# Reshaping an antibody around a glutamine on a tight turn

A glutamine sits on a short turn between two strands of our target, a multi-ubiquitin domain-containing protein from Actinomycetes. The starting antibody Fv surrounds it with loops from its heavy variable domain (VH), while the light variable domain (VL) meets the neighboring strands. All structures here are models, and every effect on binding is an estimate that has not been tested at the bench.

Target sequence: MEAELARRPSGIPVTVNGQRVDLPDREVTGLEIKKAAVQQGVAIEVGFQLSVREGQRYRVIGDGDPIRVHPKQEFIAVAPDDNS

Starting design: VH: QVQLVESGGGVVRPGRSLRLSCAASGFTFRSYDMNWVRQAPGKGLEWVAYISYDGYSKYYRDSVKGRFTISRDDSKNTLYLQMNSLRTEDTAVYYCARDHIVKIDKYVSTAGMDVWGLGTTVTVSS VL: DIVMTQSPLSLSVTPGEPASISCRSSQSLLLFGIVYILDWYLQKPGHSPQLLIYLASNRFSGVPDRFSGSGSGTEYTLKISRVEAEDVGVYYCMQSVGDPPTFGQGTKLEIK

Structure prediction before any mutation:
Amino acid sequence: MEAELARRPSGIPVTVNGQRVDLPDREVTGLEIKKAAVQQGVAIEVGFQLSVREGQRYRVIGDGDPIRVHPKQEFIAVAPDDNS
Amino acid sequence: QVQLVESGGGVVRPGRSLRLSCAASGFTFRSYDMNWVRQAPGKGLEWVAYISYDGYSKYYRDSVKGRFTISRDDSKNTLYLQMNSLRTEDTAVYYCARDHIVKIDKYVSTAGMDVWGLGTTVTVSS
Amino acid sequence: DIVMTQSPLSLSVTPGEPASISCRSSQSLLLFGIVYILDWYLQKPGHSPQLLIYLASNRFSGVPDRFSGSGSGTEYTLKISRVEAEDVGVYYCMQSVGDPPTFGQGTKLEIK
Repeated sequence: MEAELARRPSGIPVTVNGQRVDLPDREVTGLEIKKAAVQQGVAIEVGFQLSVREGQRYRVIGDGDPIRVHPKQEFIAVAPDDNS
Repeated sequence: QVQLVESGGGVVRPGRSLRLSCAASGFTFRSYDMNWVRQAPGKGLEWVAYISYDGYSKYYRDSVKGRFTISRDDSKNTLYLQMNSLRTEDTAVYYCARDHIVKIDKYVSTAGMDVWGLGTTVTVSS
Repeated sequence: DIVMTQSPLSLSVTPGEPASISCRSSQSLLLFGIVYILDWYLQKPGHSPQLLIYLASNRFSGVPDRFSGSGSGTEYTLKISRVEAEDVGVYYCMQSVGDPPTFGQGTKLEIK
């Protein structure tokens, strides 16, 4: 039961903060990535800033921004700077 | 010693194609993300396209999507820009540029473009 | 797109005097909560651009220490403590945290 509920259809395996996250679609938004990461046990909040590694460059992805994902893609989600 | 040299520019009519090349020397080309940046006559700099070191990530400014294709051949240390369906607004000097590899905290990243070629001129006119 | 706005667009400076160029972005350029992905370039007359400053405040190798960068969030400044004749050209700020990467309009620096 619990193993069946934890088992997910094979999705697109990416990482968020170095932890594996399986995404359900190849086309998702930044918010959907963060929600999937939270649901899969990554210690982040949906208000964190999300960025994607593309080659060696990091690009920030807004909550509503669409992104086409691929296997082994790396994402970083960190708390936004709260200094005023 | 580190050098980028563009070639393949020319004068063409709208709707035609050109292929730009950027020959790299003096560094390990396959380790670097690469860019094309252009500058229209008397205008500022405009980013055009990017390719990751492994060739899997490619991005384009919206105005060239579907018309331009960035590629690389690491065995020849060469970056390419295939430009199809050229328009008068594509007239510019085209530079290739290498991303500057930096470390940000624990992450290897990039910041800025530290090596630029001399540029090659593309003129699209009737 | 992140809009980069430079001020002034043109600057005429007596040799040996300081110069200051500002760059404002339409959004924060913060990455990882700790750095700002804002670069400065100089394009000398007849030359390709050259990197001066990266990560808002880091001087690129070989750039004289009379050049300094500062700023955070949406406001950034390039300063030249003592302008020399070789500093003539057009200065550009650039962000590469968003898609697409974008440049400011450029600031032309001339010697009086």

Numbering runs sequentially along each chain. Antibody residues are marked VH or VL, and unmarked residues belong to the target. The glutamine is Q56, preceded by E54 and G55 and followed by a strand running from R57 to V60. Each round starts from the best design so far.

## Round 1: VL G33L and VL S96Q

VL G33, in CDR-L1, only grazes Q49, V78, A79 and D81, and VL S96, in CDR-L3, brushes R57 and Y58. Changing them to leucine and glutamine gives a much poorer predicted binder, so the starting design stays.

The model cannot place this variant with confidence, leaving no new contacts to interpret. Crowding or the loss of glycine's flexibility could be responsible, but neither substitution can be singled out.

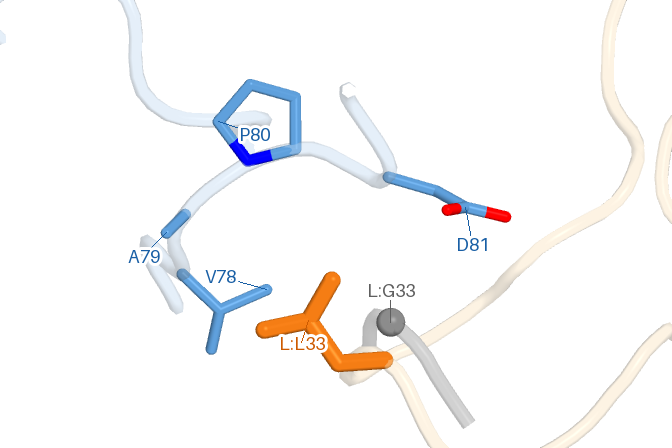
VL G33L near V78, A79, P80 and D81, with the old residue in gray, the new in orange and the target in blue. Throughout, dashed lines are the polar contacts of just the one model drawn; the text goes by what most predictions agree on, which may be fewer bonds.

## Round 2: VH S57Y

VH S57, a small CDR-H2 residue resting against E54, becomes tyrosine. The result is a better predicted binder and is carried forward.

The tyrosine also lies against E54. Elsewhere, VH D33 loses its hydrogen bond to the R57 backbone, and VL L30 leaves D81. The contacts offer no clear explanation, though a longer side chain may cover this edge of the turn more fully.

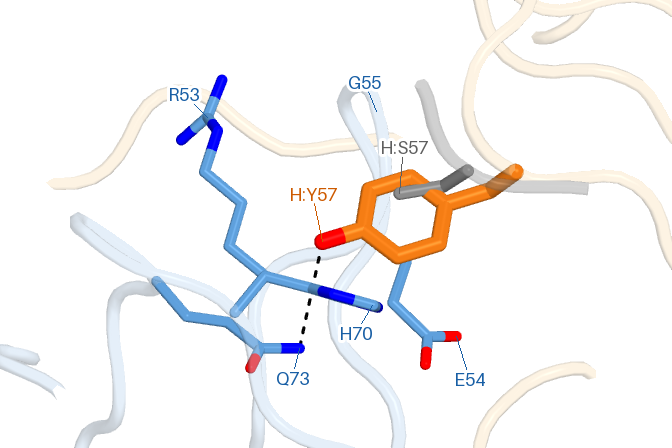
VH S57Y with R53, E54, G55, H70 and Q73.

## Round 3: VL V97S

In CDR-L3, VL V97 nestles against V60, and their backbones share a hydrogen bond. Serine here is predicted to be tolerated, with no gain, so valine stays.

The nonpolar contact disappears, as does the one between VL D99 and R59, but the backbone bond survives. That bond may matter more than the side chain does.

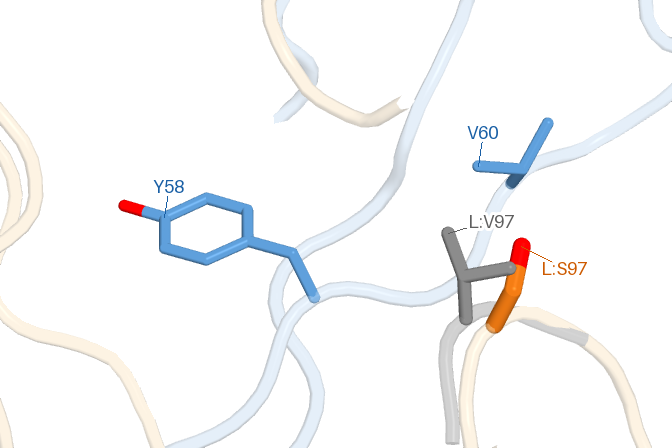
VL V97S beside Y58 and V60.

## Round 4: VL L31M

Methionine replaces VL L31, which leans on the Y58 ring from CDR-L1. By the model, the variant is about as likely to bind, and it is not adopted.

Methionine keeps Y58 and reaches R59, while VL F32 loses I76 and VL D99 loses R59. Either hydrophobic side chain seems able to cover the ring.

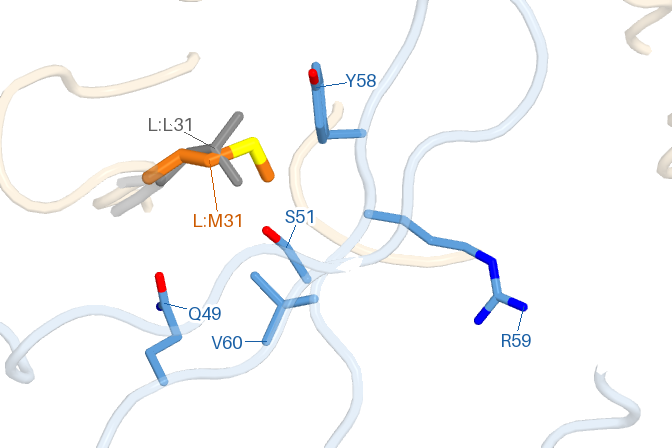
VL L31M with Q49, S51, Y58, R59 and V60.

## Round 5: VL D99Y

VL D99 lies against R59 from CDR-L3 and is exchanged for tyrosine. Predicted binding is essentially unchanged, and the substitution is set aside.

Tyrosine touches both R57 and R59 and hydrogen bonds to R57. These additions may simply offset the removal of a negative charge beside the arginines.

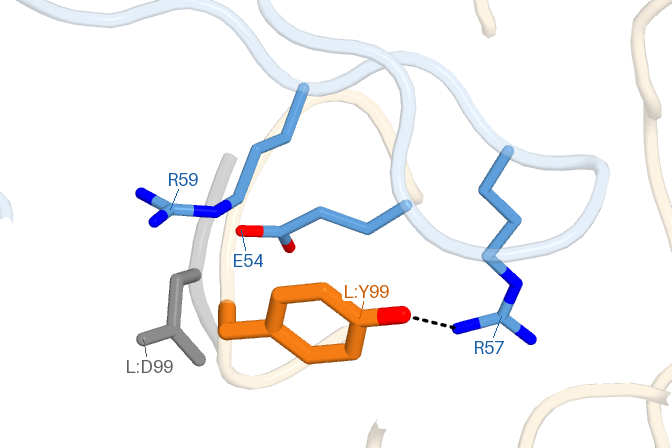
VL D99Y near E54, R57 and R59.

## Round 6: VH T110Y

VH T110, in CDR-H3, touches Q56 and R57 and pairs its backbone with that of Q56. Tyrosine in its place is predicted to be damaging, so threonine remains.

The backbone bond and the R57 contact persist, but packing against Q56 goes. VH V108 loses its backbone hydrogen bond to R53, and VH S109 leaves Y58. The ring probably displaces the loop, at a cost that a new salt bridge between VH D99 and R57 does not repay.

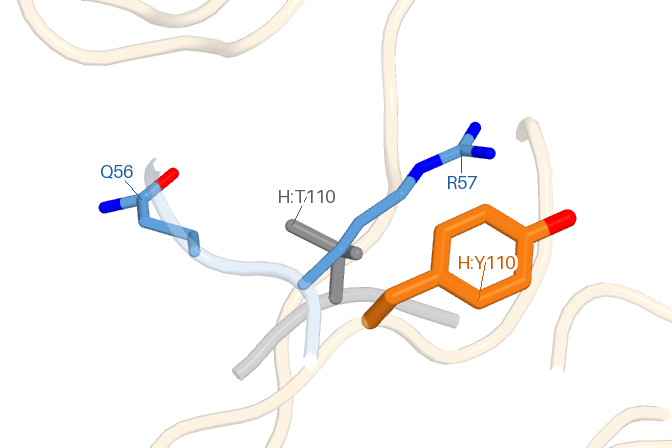
VH T110Y beside Q56 and R57.

## Round 7: VH Y57E

The tyrosine introduced at VH 57, which lies against E54, now becomes glutamate. This is a comparable predicted binder, and the best design so far keeps tyrosine.

Glutamate trades the E54 contact for a hydrogen bond to the G55 backbone. Nearby, VH Y59 loses its bond to E54, while R57 gains polar partners. Since such different residues fare alike, reach beyond that of serine may count for more than aromatic character.

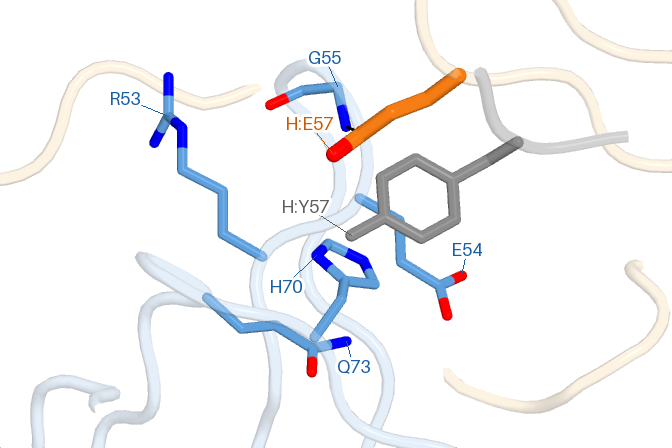
VH Y57E with R53, E54, G55, H70 and Q73.

## Round 8: VH D33E and VH Y53E

VH D33 in CDR-H1 and VH Y53 in CDR-H2 both press on G55 and Q56, and the aspartate also hydrogen bonds to the Q56 backbone. With glutamate at both positions, the design is far less likely to bind, by the model, and is dropped.

VH E33 preserves the aspartate's contacts, but VH E53 no longer touches G55, and the VH S31 backbone loses its bond to Q56. Extra length at VH 33, loss of the ring or repulsion between the acids could each contribute.

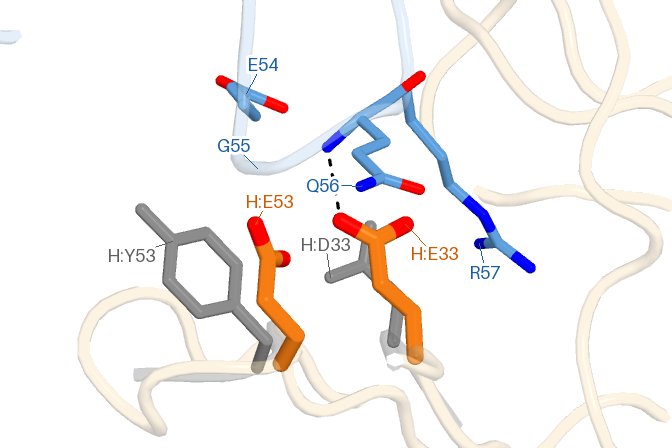
VH D33E and VH Y53E around E54, G55, Q56 and R57.

## Round 9: VH Y56T and VH T110L

VH Y56, in CDR-H2, rests on H70 and hydrogen bonds to it. It becomes threonine, while VH T110, against Q56 and R57, becomes leucine. The pair is predicted to be severely damaging and is discarded.

VH T56 finds no lasting partner on the target. Leucine retains the contacts of VH T110, yet the bond from VH V108 to R53 breaks again. Bulk may be disturbing CDR-H3, although that cannot be separated from the change at VH 56.

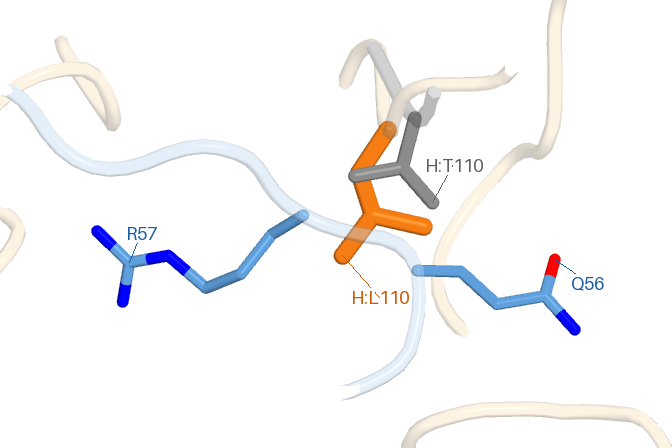
VH T110L beside Q56 and R57.

## Round 10: VH S52N

VH S52, in CDR-H2, makes only glancing contact with G55. Asparagine here yields a much poorer predicted binder, so serine is retained.

Asparagine settles against G55, and VH D33 loses its own contact there. Glycine lets the antibody approach the target backbone closely, so even a modest enlargement may wedge the turn out of position. New polar bonds to Q56 and R57 elsewhere do not rescue it.

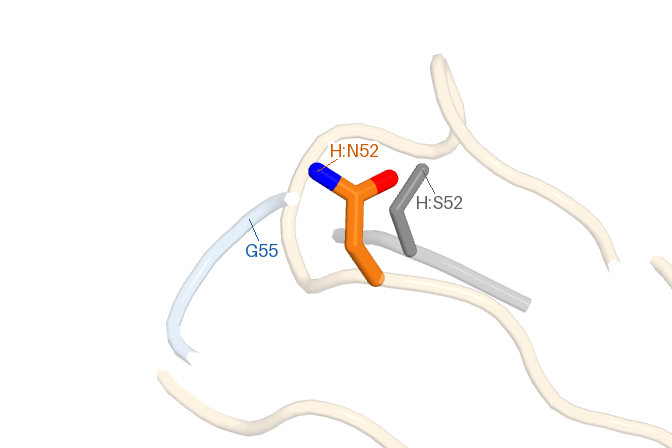
VH S52N next to G55.

## Round 11: VH Y56R

VH Y56, the partner of H70, is now changed alone, to arginine. The substitution is predicted to be tolerated but brings no advantage and is not kept.

Arginine gives up H70 and merely skims P71, so the H70 contact looks dispensable. This casts suspicion on VH T110L in round 9, although threonine at VH 56 need not behave like arginine.

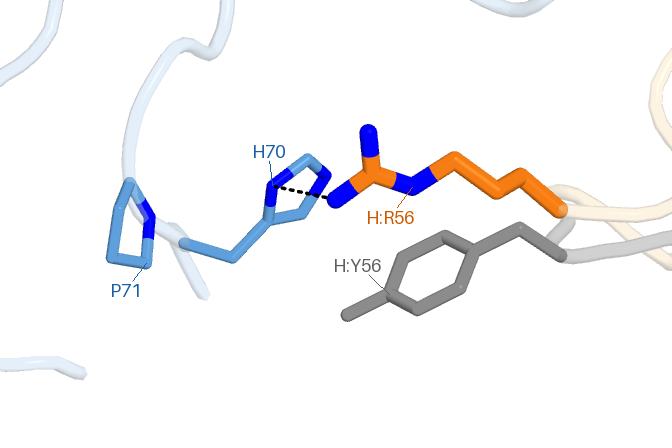
VH Y56R near H70 and P71.

## Round 12: VH D33M

Methionine replaces VH D33, which touches G55 and Q56 and bonds to the Q56 backbone. By the model, this design is less likely to bind, and aspartate stays.

Methionine still touches both residues, but the hydrogen bond is gone, along with those from VH S31 to Q56 and VH V108 to R53. A short polar side chain probably helps align the turn with the surrounding loops.

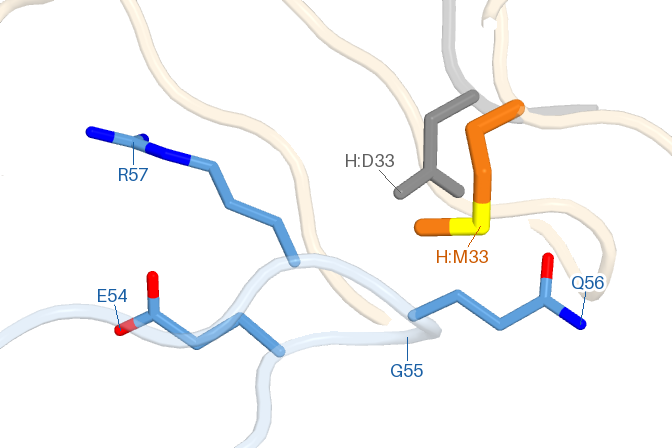
VH D33M with E54, G55, Q56 and R57.

## Round 13: VH Y50W

At the base of CDR-H2, VH Y50 lies against R57 and hydrogen bonds to the E54 backbone. Tryptophan is predicted to be advantageous and joins VH S57Y in the best design so far.

The larger ring spans E54 and R57. Tyrosine's hydrogen bond is lost, as is the backbone bond between VH T110 and Q56. Broad contact with the carbon-rich stems of these charged residues plausibly outweighs both losses.

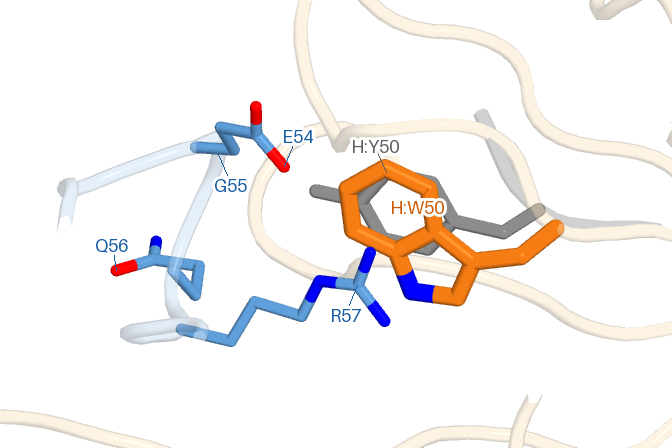
VH Y50W with E54, G55, Q56 and R57.

## Round 14: VH S109Y

VH S109, tucked against Y58 in CDR-H3, becomes tyrosine. The model makes this variant far less likely to bind, and serine is kept.

Tyrosine loses Y58 and scarcely reaches Q56. VH T110 no longer rests on Q56 or R57, and VH V108 releases R53. The loop apparently has to shift away to accommodate the ring.

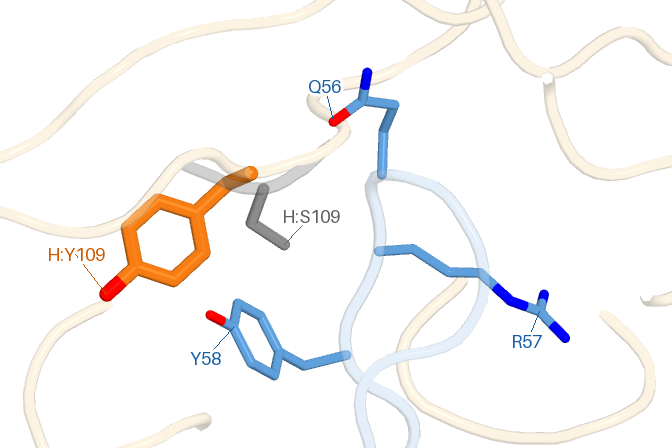
VH S109Y near Q56, R57 and Y58.

## Round 15: VL L31N

VL L31, still leaning on Y58, is changed to the similarly sized but polar asparagine. The outcome is a poorer predicted binder, so leucine remains.

Asparagine hydrogen bonds to S51 and the Y58 backbone and touches V60. However, it stops packing against Y58, and the VL F32 backbone loses its bond to Q49. Given that methionine is tolerated, this spot seems to prefer hydrophobic cover to extra hydrogen bonds.

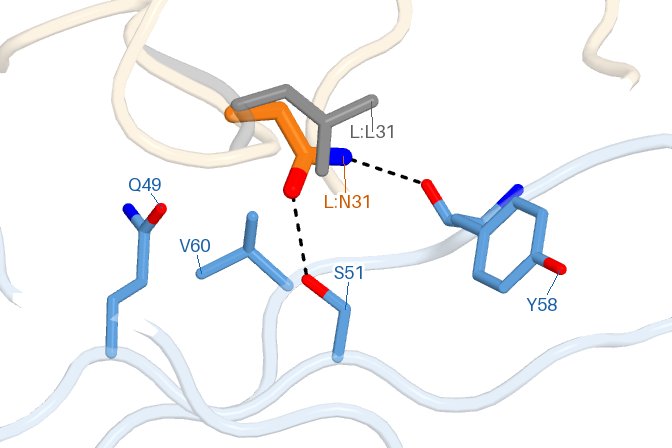
VL L31N with Q49, S51, Y58 and V60.

## Round 16: VH Y53Q

Glutamine takes the place of VH Y53, which covers G55 and Q56. The change is predicted to be neutral, and tyrosine stays.

Glutamine touches the same residues, suggesting that the ring is not essential. Round 8 may therefore reflect the added charge, the longer acid at VH 33, or both.

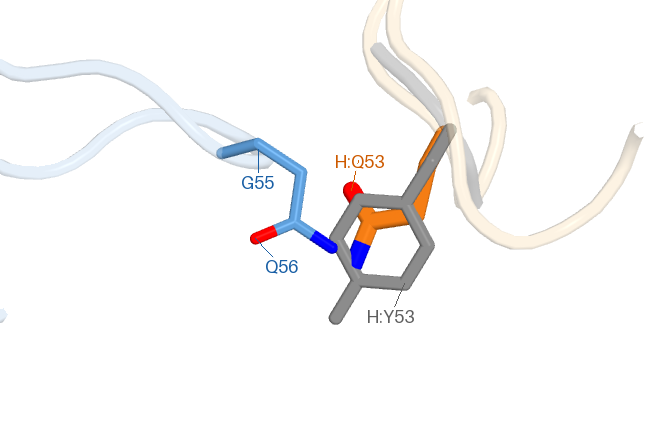
VH Y53Q beside G55 and Q56.

## Round 17: VL G98Q and VL D99Q

In CDR-L3, VL G98 has no consistent target contact, and VL D99 now only brushes R59. Turning both into glutamine produces a better predicted binder, and both substitutions are kept.

VL Q98 rests on V60, and VL Q99 hydrogen bonds to R57. In CDR-H3, VH I101 regains Q56 and VH S109 bonds to the Y58 backbone. The long, neutral side chains may close a gap to the strand, but their individual contributions are unknown.

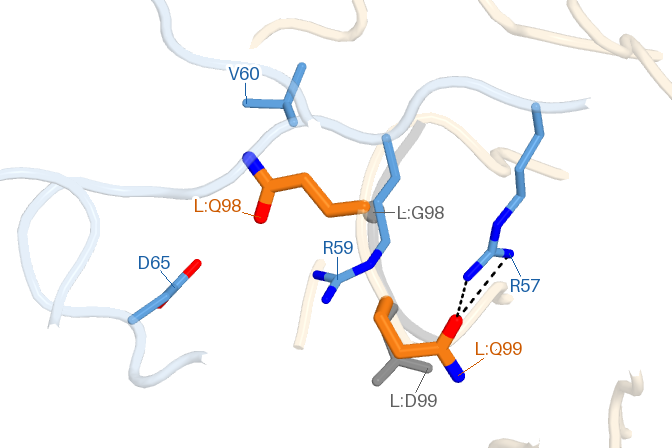
VL G98Q and VL D99Q with R57, R59, V60 and D65.

## The final design

The best design overall carries VH Y50W, VH S57Y, VL G98Q and VL D99Q. It is a much better predicted binder than the starting antibody, and its interface is modeled with confidence.

Final sequence: VH: QVQLVESGGGVVRPGRSLRLSCAASGFTFRSYDMNWVRQAPGKGLEWVAWISYDGYYKYYRDSVKGRFTISRDDSKNTLYLQMNSLRTEDTAVYYCARDHIVKIDKYVSTAGMDVWGLGTTVTVSS VL: DIVMTQSPLSLSVTPGEPASISCRSSQSLLLFGIVYILDWYLQKPGHSPQLLIYLASNRFSGVPDRFSGSGSGTEYTLKISRVEAEDVGVYYCMQSVQQPPTFGQGTKLEIK

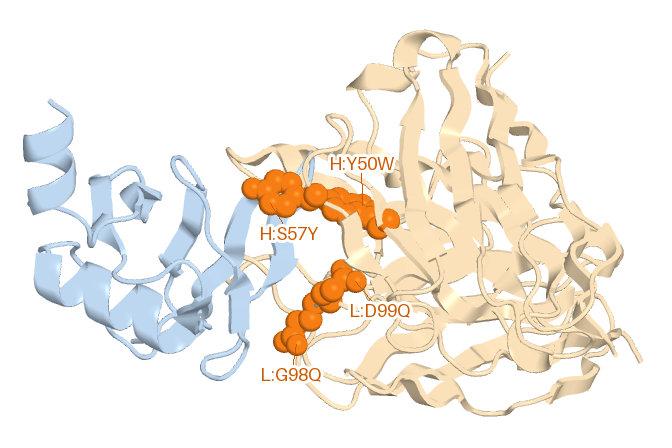
The final complex, with the target in pale blue, the antibody in pale orange and the substituted side chains as orange spheres.

## What this target wants from a binder

The predictions favor a close fit around G55 and Q56, made with short side chains: aspartate at VH 33, serine at VH 52 and VH 109, and threonine at VH 110. Every variant that enlarges one of these is a poorer predicted binder, often losing the bond between the VH V108 backbone and R53 as well.

Larger residues are favored on the flanks. Tryptophan suits VH 50, across E54 and R57, while VH 57 accepts tyrosine or glutamate and VH 53 accepts tyrosine or glutamine. Y58 calls for hydrophobic cover from leucine or methionine at VL 31, alongside the unvaried VL F32 and VH Y107. Along the same strand, the models favor paired glutamines at VL 98 and VL 99, beside the backbone bond from VL 97 to V60.

The predictions argue against crowding the turn, putting a polar residue at VL 31, placing glutamates at both VH 33 and VH 53, or enlarging VL 33 and VL 96 together. In these models, a new hydrogen bond or salt bridge is no guarantee of improvement, so judge each substitution by what its neighbors lose as well as by what it gains.